The binder covered a patch of phosphopantetheine adenylyltransferase from Ligilactobacillus apodemi where a helix bearing both acidic and hydrophobic side chains lay near several loops and a scattering of basic residues. All structures and binding outcomes described here were computed rather than measured.

Target sequence: MKAIFPGSFDPITNGHLDVIKRSAQLFEHVYVVILTNTAKKPLFSAEKRQMLVEDAIKDLSNVTVLLKEADLTVNVANQLGAQVIIRALRNAQDFEFEKNIAEMNKNLAPQIETMLLVTDPKYSFVSSSLVKEVARFKGDVSQLVSPLVLAELKKANKA

Starting binder, a 65-residue minibinder with three helices: QNEFDFLDDEQEDYLQELYYIYKAVGGTDKGEEAMKLAMPGLAKFFGISEEEFEKLFAEFIASLQ

Structure prediction before any mutation:
Amino acid sequence: MKAIFPGSFDPITNGHLDVIKRSAQLFEHVYVVILTNTAKKPLFSAEKRQMLVEDAIKDLSNVTVLLKEADLTVNVANQLGAQVIIRALRNAQDFEFEKNIAEMNKNLAPQIETMLLVTDPKYSFVSSSLVKEVARFKGDVSQLVSPLVLAELKKANKA
Amino acid sequence: QNEFDFLDDEQEDYLQELYYIYKAVGGTDKGEEAMKLAMPGLAKFFGISEEEFEKLFAEFIASLQ
């Protein structure tokens, strides 16, 4: 059984990596899908985000990183022959949104399941936005991201 | 600048995902009913009223068209 884990990954955090690692233990293959052409302006280019994710998952043999233009999530899963959409829950507020999205996706593609993974409590407050904001003000995010992501955040804030 | 700069990455990602669902189900009775049933949970995630969320999402949809 194959799964997708979609997101912007701008950048990938240790919270994302925890979910990817745990999913890789459960599925034959996991596709980490970086969505492009979204409404927001990313900090990192699509190619940079792909490189950062690939570095973070380099020791996982059953994980592939892909760039995909934003689309209906169940269409992306179908294109990849995946039966499961992986989503992370950091808190109860995430559940409120993710539950409703999962129900709507089930109606759109009954053969595709959504698996909701509860994040490790140490990452419950971690997001790409938090990481970028703390780093922008020269805060220490070294425990929240990979060493390569840390270096790239420092480069982005040098200007 | 993006008029949605006050949203964090996860909030914008969720609006983007909801937008594609909206496009897929828009104009069907069943799809519109599903959207209405989802509204309380969607608004709760953003910490705003259902009326405020409906406005936010309508503005987000307009920004992509």

Each variant was compared with the parent sequence, the best design up to that point. Residues belong to the binder unless identified as the target's.

## Variant 1

When E17N was modeled, the complex was strongly destabilized. In the first helix, E17 had formed a salt bridge with target R87, touched target I101 and hydrogen-bonded to target T73. The shorter, neutral asparagine kept only the hydrogen bond, and D13 also lost its contacts. Reach into this part of the site probably mattered.

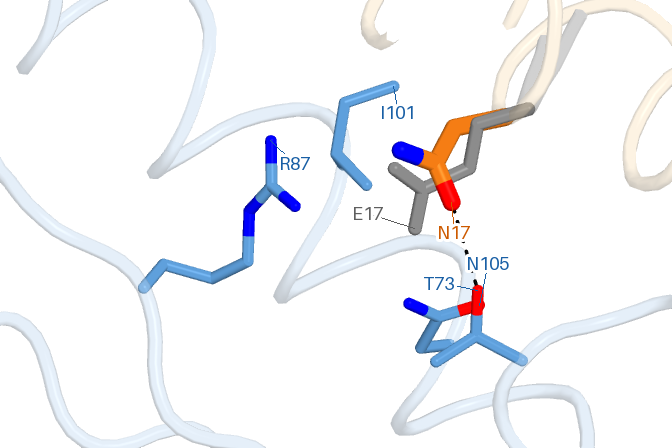
E17N near target T73, R87 and I101, with the old side chain gray, the new one orange and target residues blue. These views use one predicted model apiece and draw its polar contacts as dashes; only those that persist from model to model count as bonds in the text.

## Variant 2

One would have expected E10Q+L42G to bind more weakly than the parent sequence. Q10 traded contact with target S127 for hydrogen bonds to target R90 and the backbone of target A88. In the second helix, G42 barely reached target F97, which leucine had covered. Lost packing and glycine's poor helix propensity may have outweighed the new bonds.

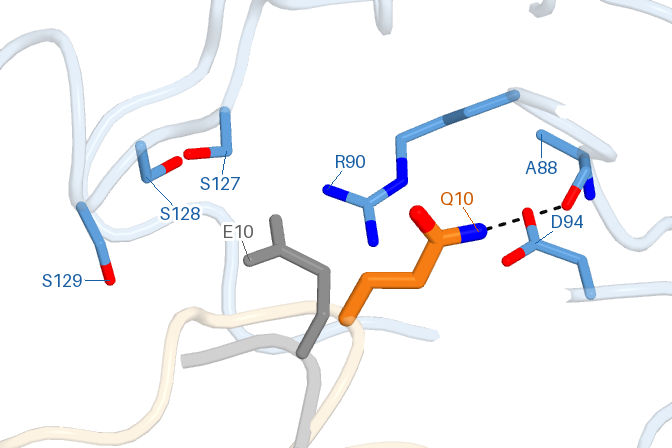
E10Q near target A88, R90 and S127.

## Variant 3

D13E+E50A looked like a better binder in the predictions and became the parent sequence. The longer E13 gave up a salt bridge with target K40 but settled against target G7 and S8, hydrogen-bonding to both the side chain and backbone of that serine. Position 50 had no lasting target contact either way, making E13 the likelier contributor.

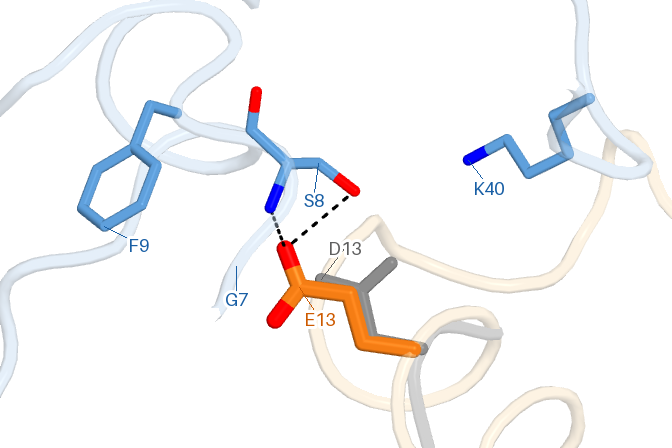
D13E near target G7, S8 and K40.

## Variant 4

When D9E+E12H+E17K was modeled, the complex was greatly destabilized, and no reliable binding pose emerged. In the parent sequence, D9 had paired with target K40 and K132, E12 had rested on target T38 to K40, and E17 had paired with target R87. Altering these acids together may have spoiled the match to the target's basic residues.

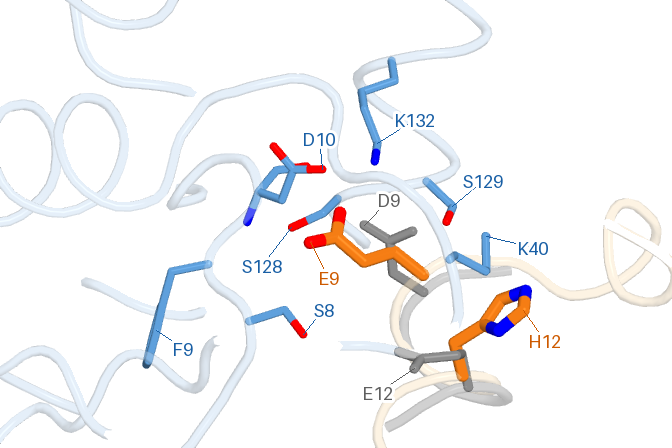
D9E and E12H, laid onto the parent's pose, near target D10, K40 and K132.

## Variant 5

Y14R+Q16A+F45I would have been expected to bind far more weakly than the parent sequence. R14 made salt bridges with target D94 and E98, although it approached the like-charged target R90. A16 lost glutamine's contact with target A70, and I45 exchanged phenylalanine's contact with target D94 for one with target E96. The responsible mutation could not be singled out.

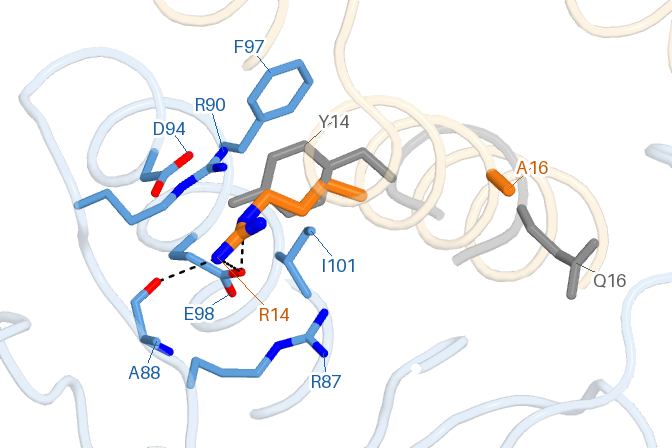
Y14R and Q16A, with target R90, D94, F97 and E98.

## Variant 6

E10N+L18F+A24E looked like a worse binder in the models. N10 lost a hydrogen bond to the backbone of target S128, while F18 extended its packing from target I101 to target M104. Both E24 and its neighbor V25 lost touch with target L108, suggesting that a charge sat poorly beside this hydrophobic patch.

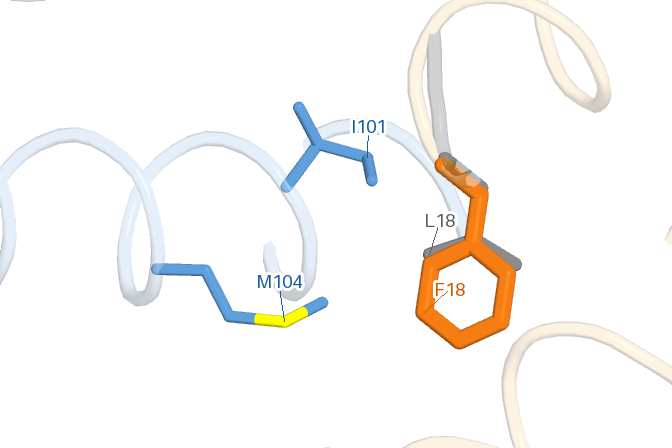
L18F near target I101 and M104.

## Variant 7

Modeling Y14W+Y20M+K44R gave a much less stable complex. W14 still touched target F97 and hydrogen-bonded to target E98. M20 lay along target A70 to L72 but, lacking tyrosine's hydroxyl, lost the hydrogen bond to the backbone of target A70. R44 left target E96, and E17 lost its salt bridge, so several losses may have added up.

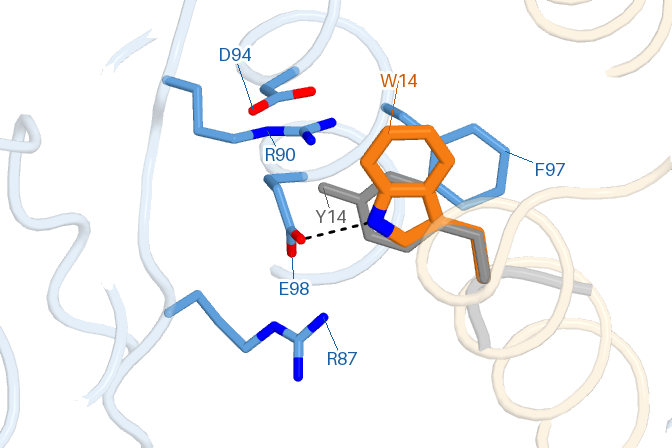
Y14W near target D94, F97 and E98.

## Variant 8

One would have expected L7Y+E10N+Y20M to bind far more weakly than the parent sequence. Y7, in the loop before the first helix, lost the backbone hydrogen bond to target K40, and N10 shifted from target S127 and S128 to target D94. M20 again lacked tyrosine's hydrogen bond, a plausible recurring cost, while D9 lost its pairing with target K132.

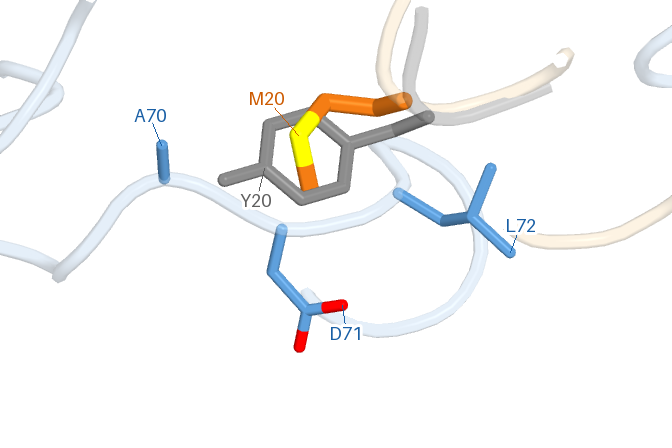
Y20M near target A70, D71 and L72.

## Variant 9

Y14R alone looked like a better binder in the predictions and was carried forward. Tyrosine had hydrogen-bonded to target E98. Arginine formed salt bridges with target D94 and E98 while staying against target F97, which apparently outweighed the nearness of target R87 and R90. The loss in variant 5 therefore probably came from Q16A, F45I or the combination.

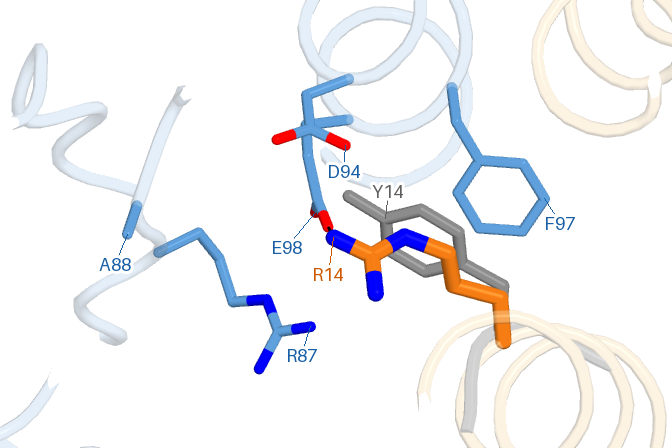
Y14R near target R87, D94, F97 and E98.

## Variant 10

When D9E+E17D+F60W was modeled, the complex was destabilized. E9 kept the salt bridge with target K132 but lost the one with target K40. The shorter D17 still paired with target R87 but no longer reached target I101, and W60, in the third helix, left target A39. Preserving charge was apparently not enough to preserve the fit.

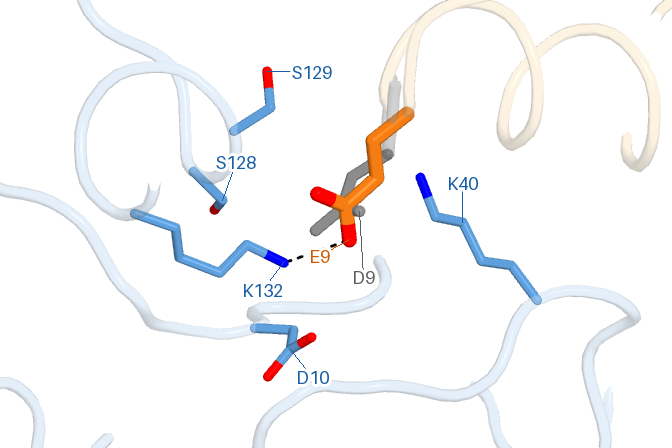
D9E near target K40, S129 and K132.

## Variant 11

A34M+F45S+L64M was expected to bind more tightly and became the parent sequence. In the second helix, M34 reached target M104 and N107, which alanine had not, and L18 and A38 also closed on target M104. S45 gave up target Q93 and D94 but touched target E96 and F97, while position 64 remained off the interface. Better burial of the target's methionine was a plausible, though unisolated, cause.

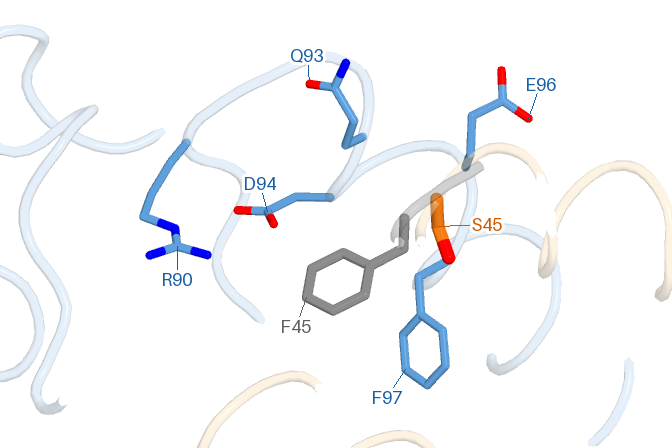
F45S near target Q93, D94, E96 and F97.

## Variant 12

R14Y+Q16K+A24Y looked like a worse binder in the models. Restoring tyrosine replaced the salt bridge to target D94 with hydrogen bonds, probably undoing the gain of variant 9. K16 moved from target T38 and A39 to target N37 and A70. The bulky Y24 reached target L108, but V25 lost that same contact.

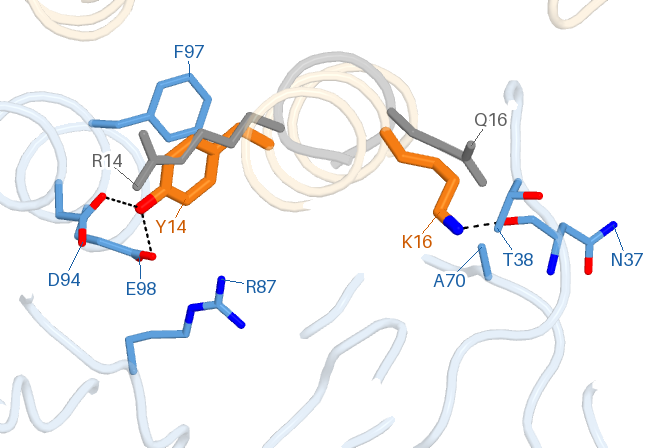
R14Y and Q16K, with target N37, T38, D94 and E98.

## Variant 13

When N2S+S45I was modeled, the complex was strongly destabilized. Neither residue at position 2 made a lasting target contact. I45 added contact with target Q93, but neighboring K44 lost its salt bridge with target E96. Isoleucine, also present in variant 5, may have fitted poorly here because of its branching close to the backbone.

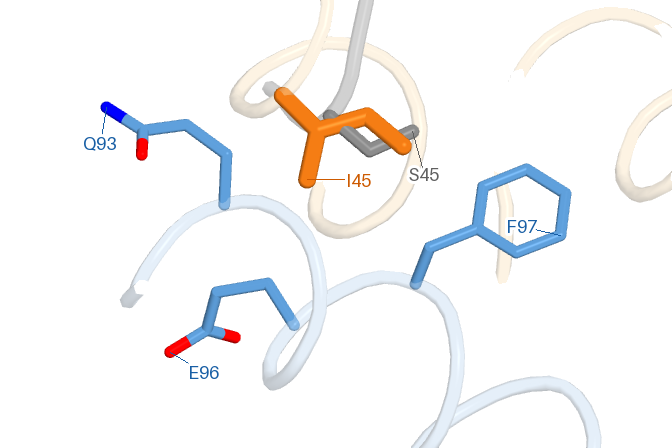
S45I near target Q93, E96 and F97.

## Variant 14

One would have expected E17N+I21V+S45I to bind more weakly than the parent sequence. N17 hydrogen-bonded to target T73 instead of pairing with target R87, and I45 touched target Q93 instead of target E96. I21 had nestled among target L72, I101, M104 and L108, whereas the smaller valine reached only target L72 and M104. Any of these changes could have contributed.

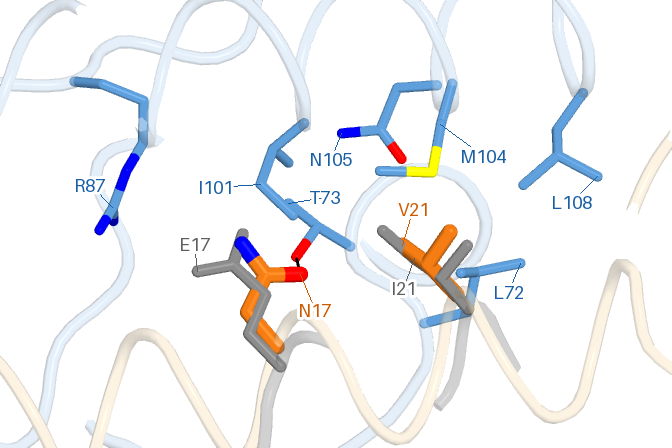
I21V and E17N near target L72, T73, R87, I101 and L108.

## Variant 15

I21A+M34K+G41A looked like a far worse binder in the predictions. A21 only grazed target L72 and M104, while K34 left target M104 and scarcely met target N107. A41, like glycine, merely brushed target E96 and N100. Removing hydrophobic cover from both helices probably left the target's nonpolar patch poorly buried.

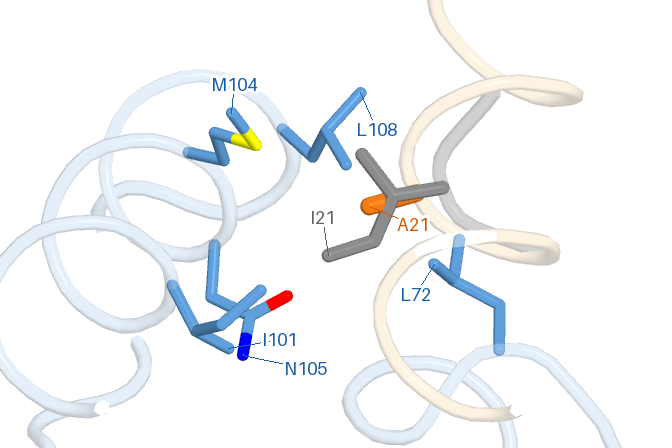
I21A near target L72, I101, M104 and L108.

## Variant 16

When N2D+E17K+Y20R was modeled, the stability of the complex was essentially unaffected, and the parent sequence was retained. D2 stayed off the interface, and R20 lost tyrosine's hydrogen bond and its contact with target L72. K17 faced the like-charged target R87 but lay against target F97 and I101, perhaps compensating with its long aliphatic stem. The contacts did not fully explain this tolerance, but neither E17 nor Y20 appeared indispensable.

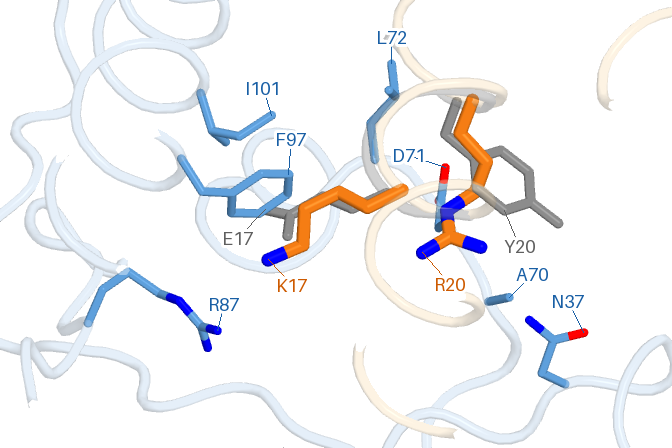
E17K and Y20R near target A70, L72, R87, F97 and I101.

## Variant 17

D8S+Q16L+V25M was expected to bind more tightly and was adopted. Position 8 remained marginal to the interface. L16 stayed against target T38 but gave up a hydrogen bond to the backbone of target A39. The longer M25 touched target M104 as well as L108, while A24 gained contact with target L108 and K30 hydrogen-bonded to target N107. Fuller coverage of the hydrophobic patch may have supplied the gain.

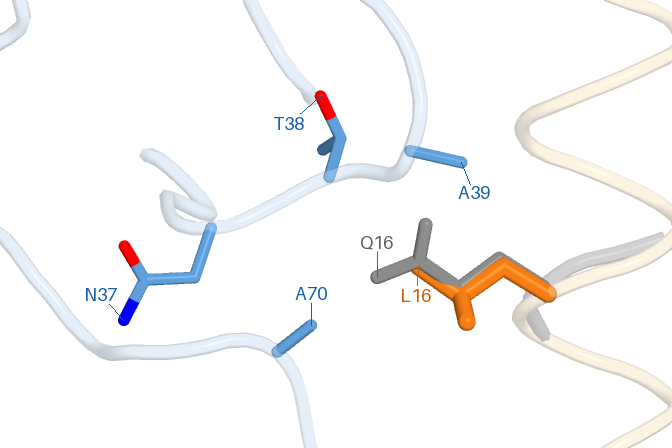
Q16L near target T38 and A39.

## The final design and its target

The best design overall was variant 17: QNEFDFLSDEQEERLLELYYIYKAMGGTDKGEEMMKLAMPGLAKSFGISAEEFEKLFAEFIASMQ

It carried D8S+D13E+Y14R+Q16L+V25M+A34M+F45S+E50A+L64M. It was predicted to bind far better than the starting design, and its interface was modeled with confidence.

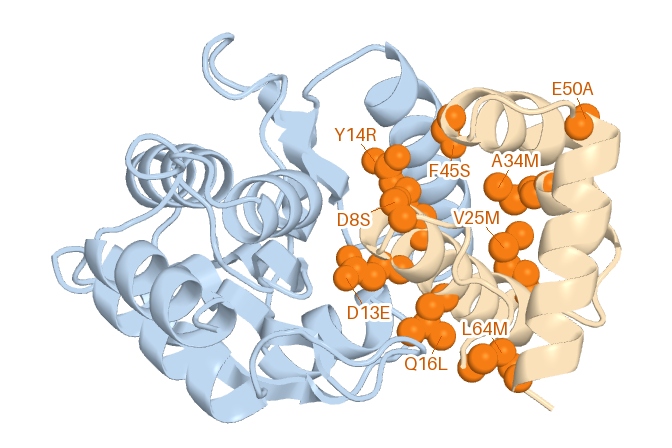
The final complex, with the target pale blue, the binder pale orange and side chains that differ from the start as orange spheres.

The predictions favored thorough hydrophobic coverage of target L72, I101, M104 and L108, with isoleucine at binder position 21, methionines at 25 and 34, and alanine at 24. Nearby, L42 covered target F97, and Y20 lay along target A70 to L72.

Around this core, they favored matched charges: D9 for target K40 and K132, E17 for target R87, K44 for target E96, and R14 for target D94, the only gain traced to a single mutation. E13 supplied a hydrogen bond to target S8.

The models argued against shortening residue 17 and, less directly because other mutations came along, against shrinking residues 21 or 42, lengthening D9, or placing methionine at 20, a charged or bulky residue at 24, lysine at 34 or isoleucine at 45.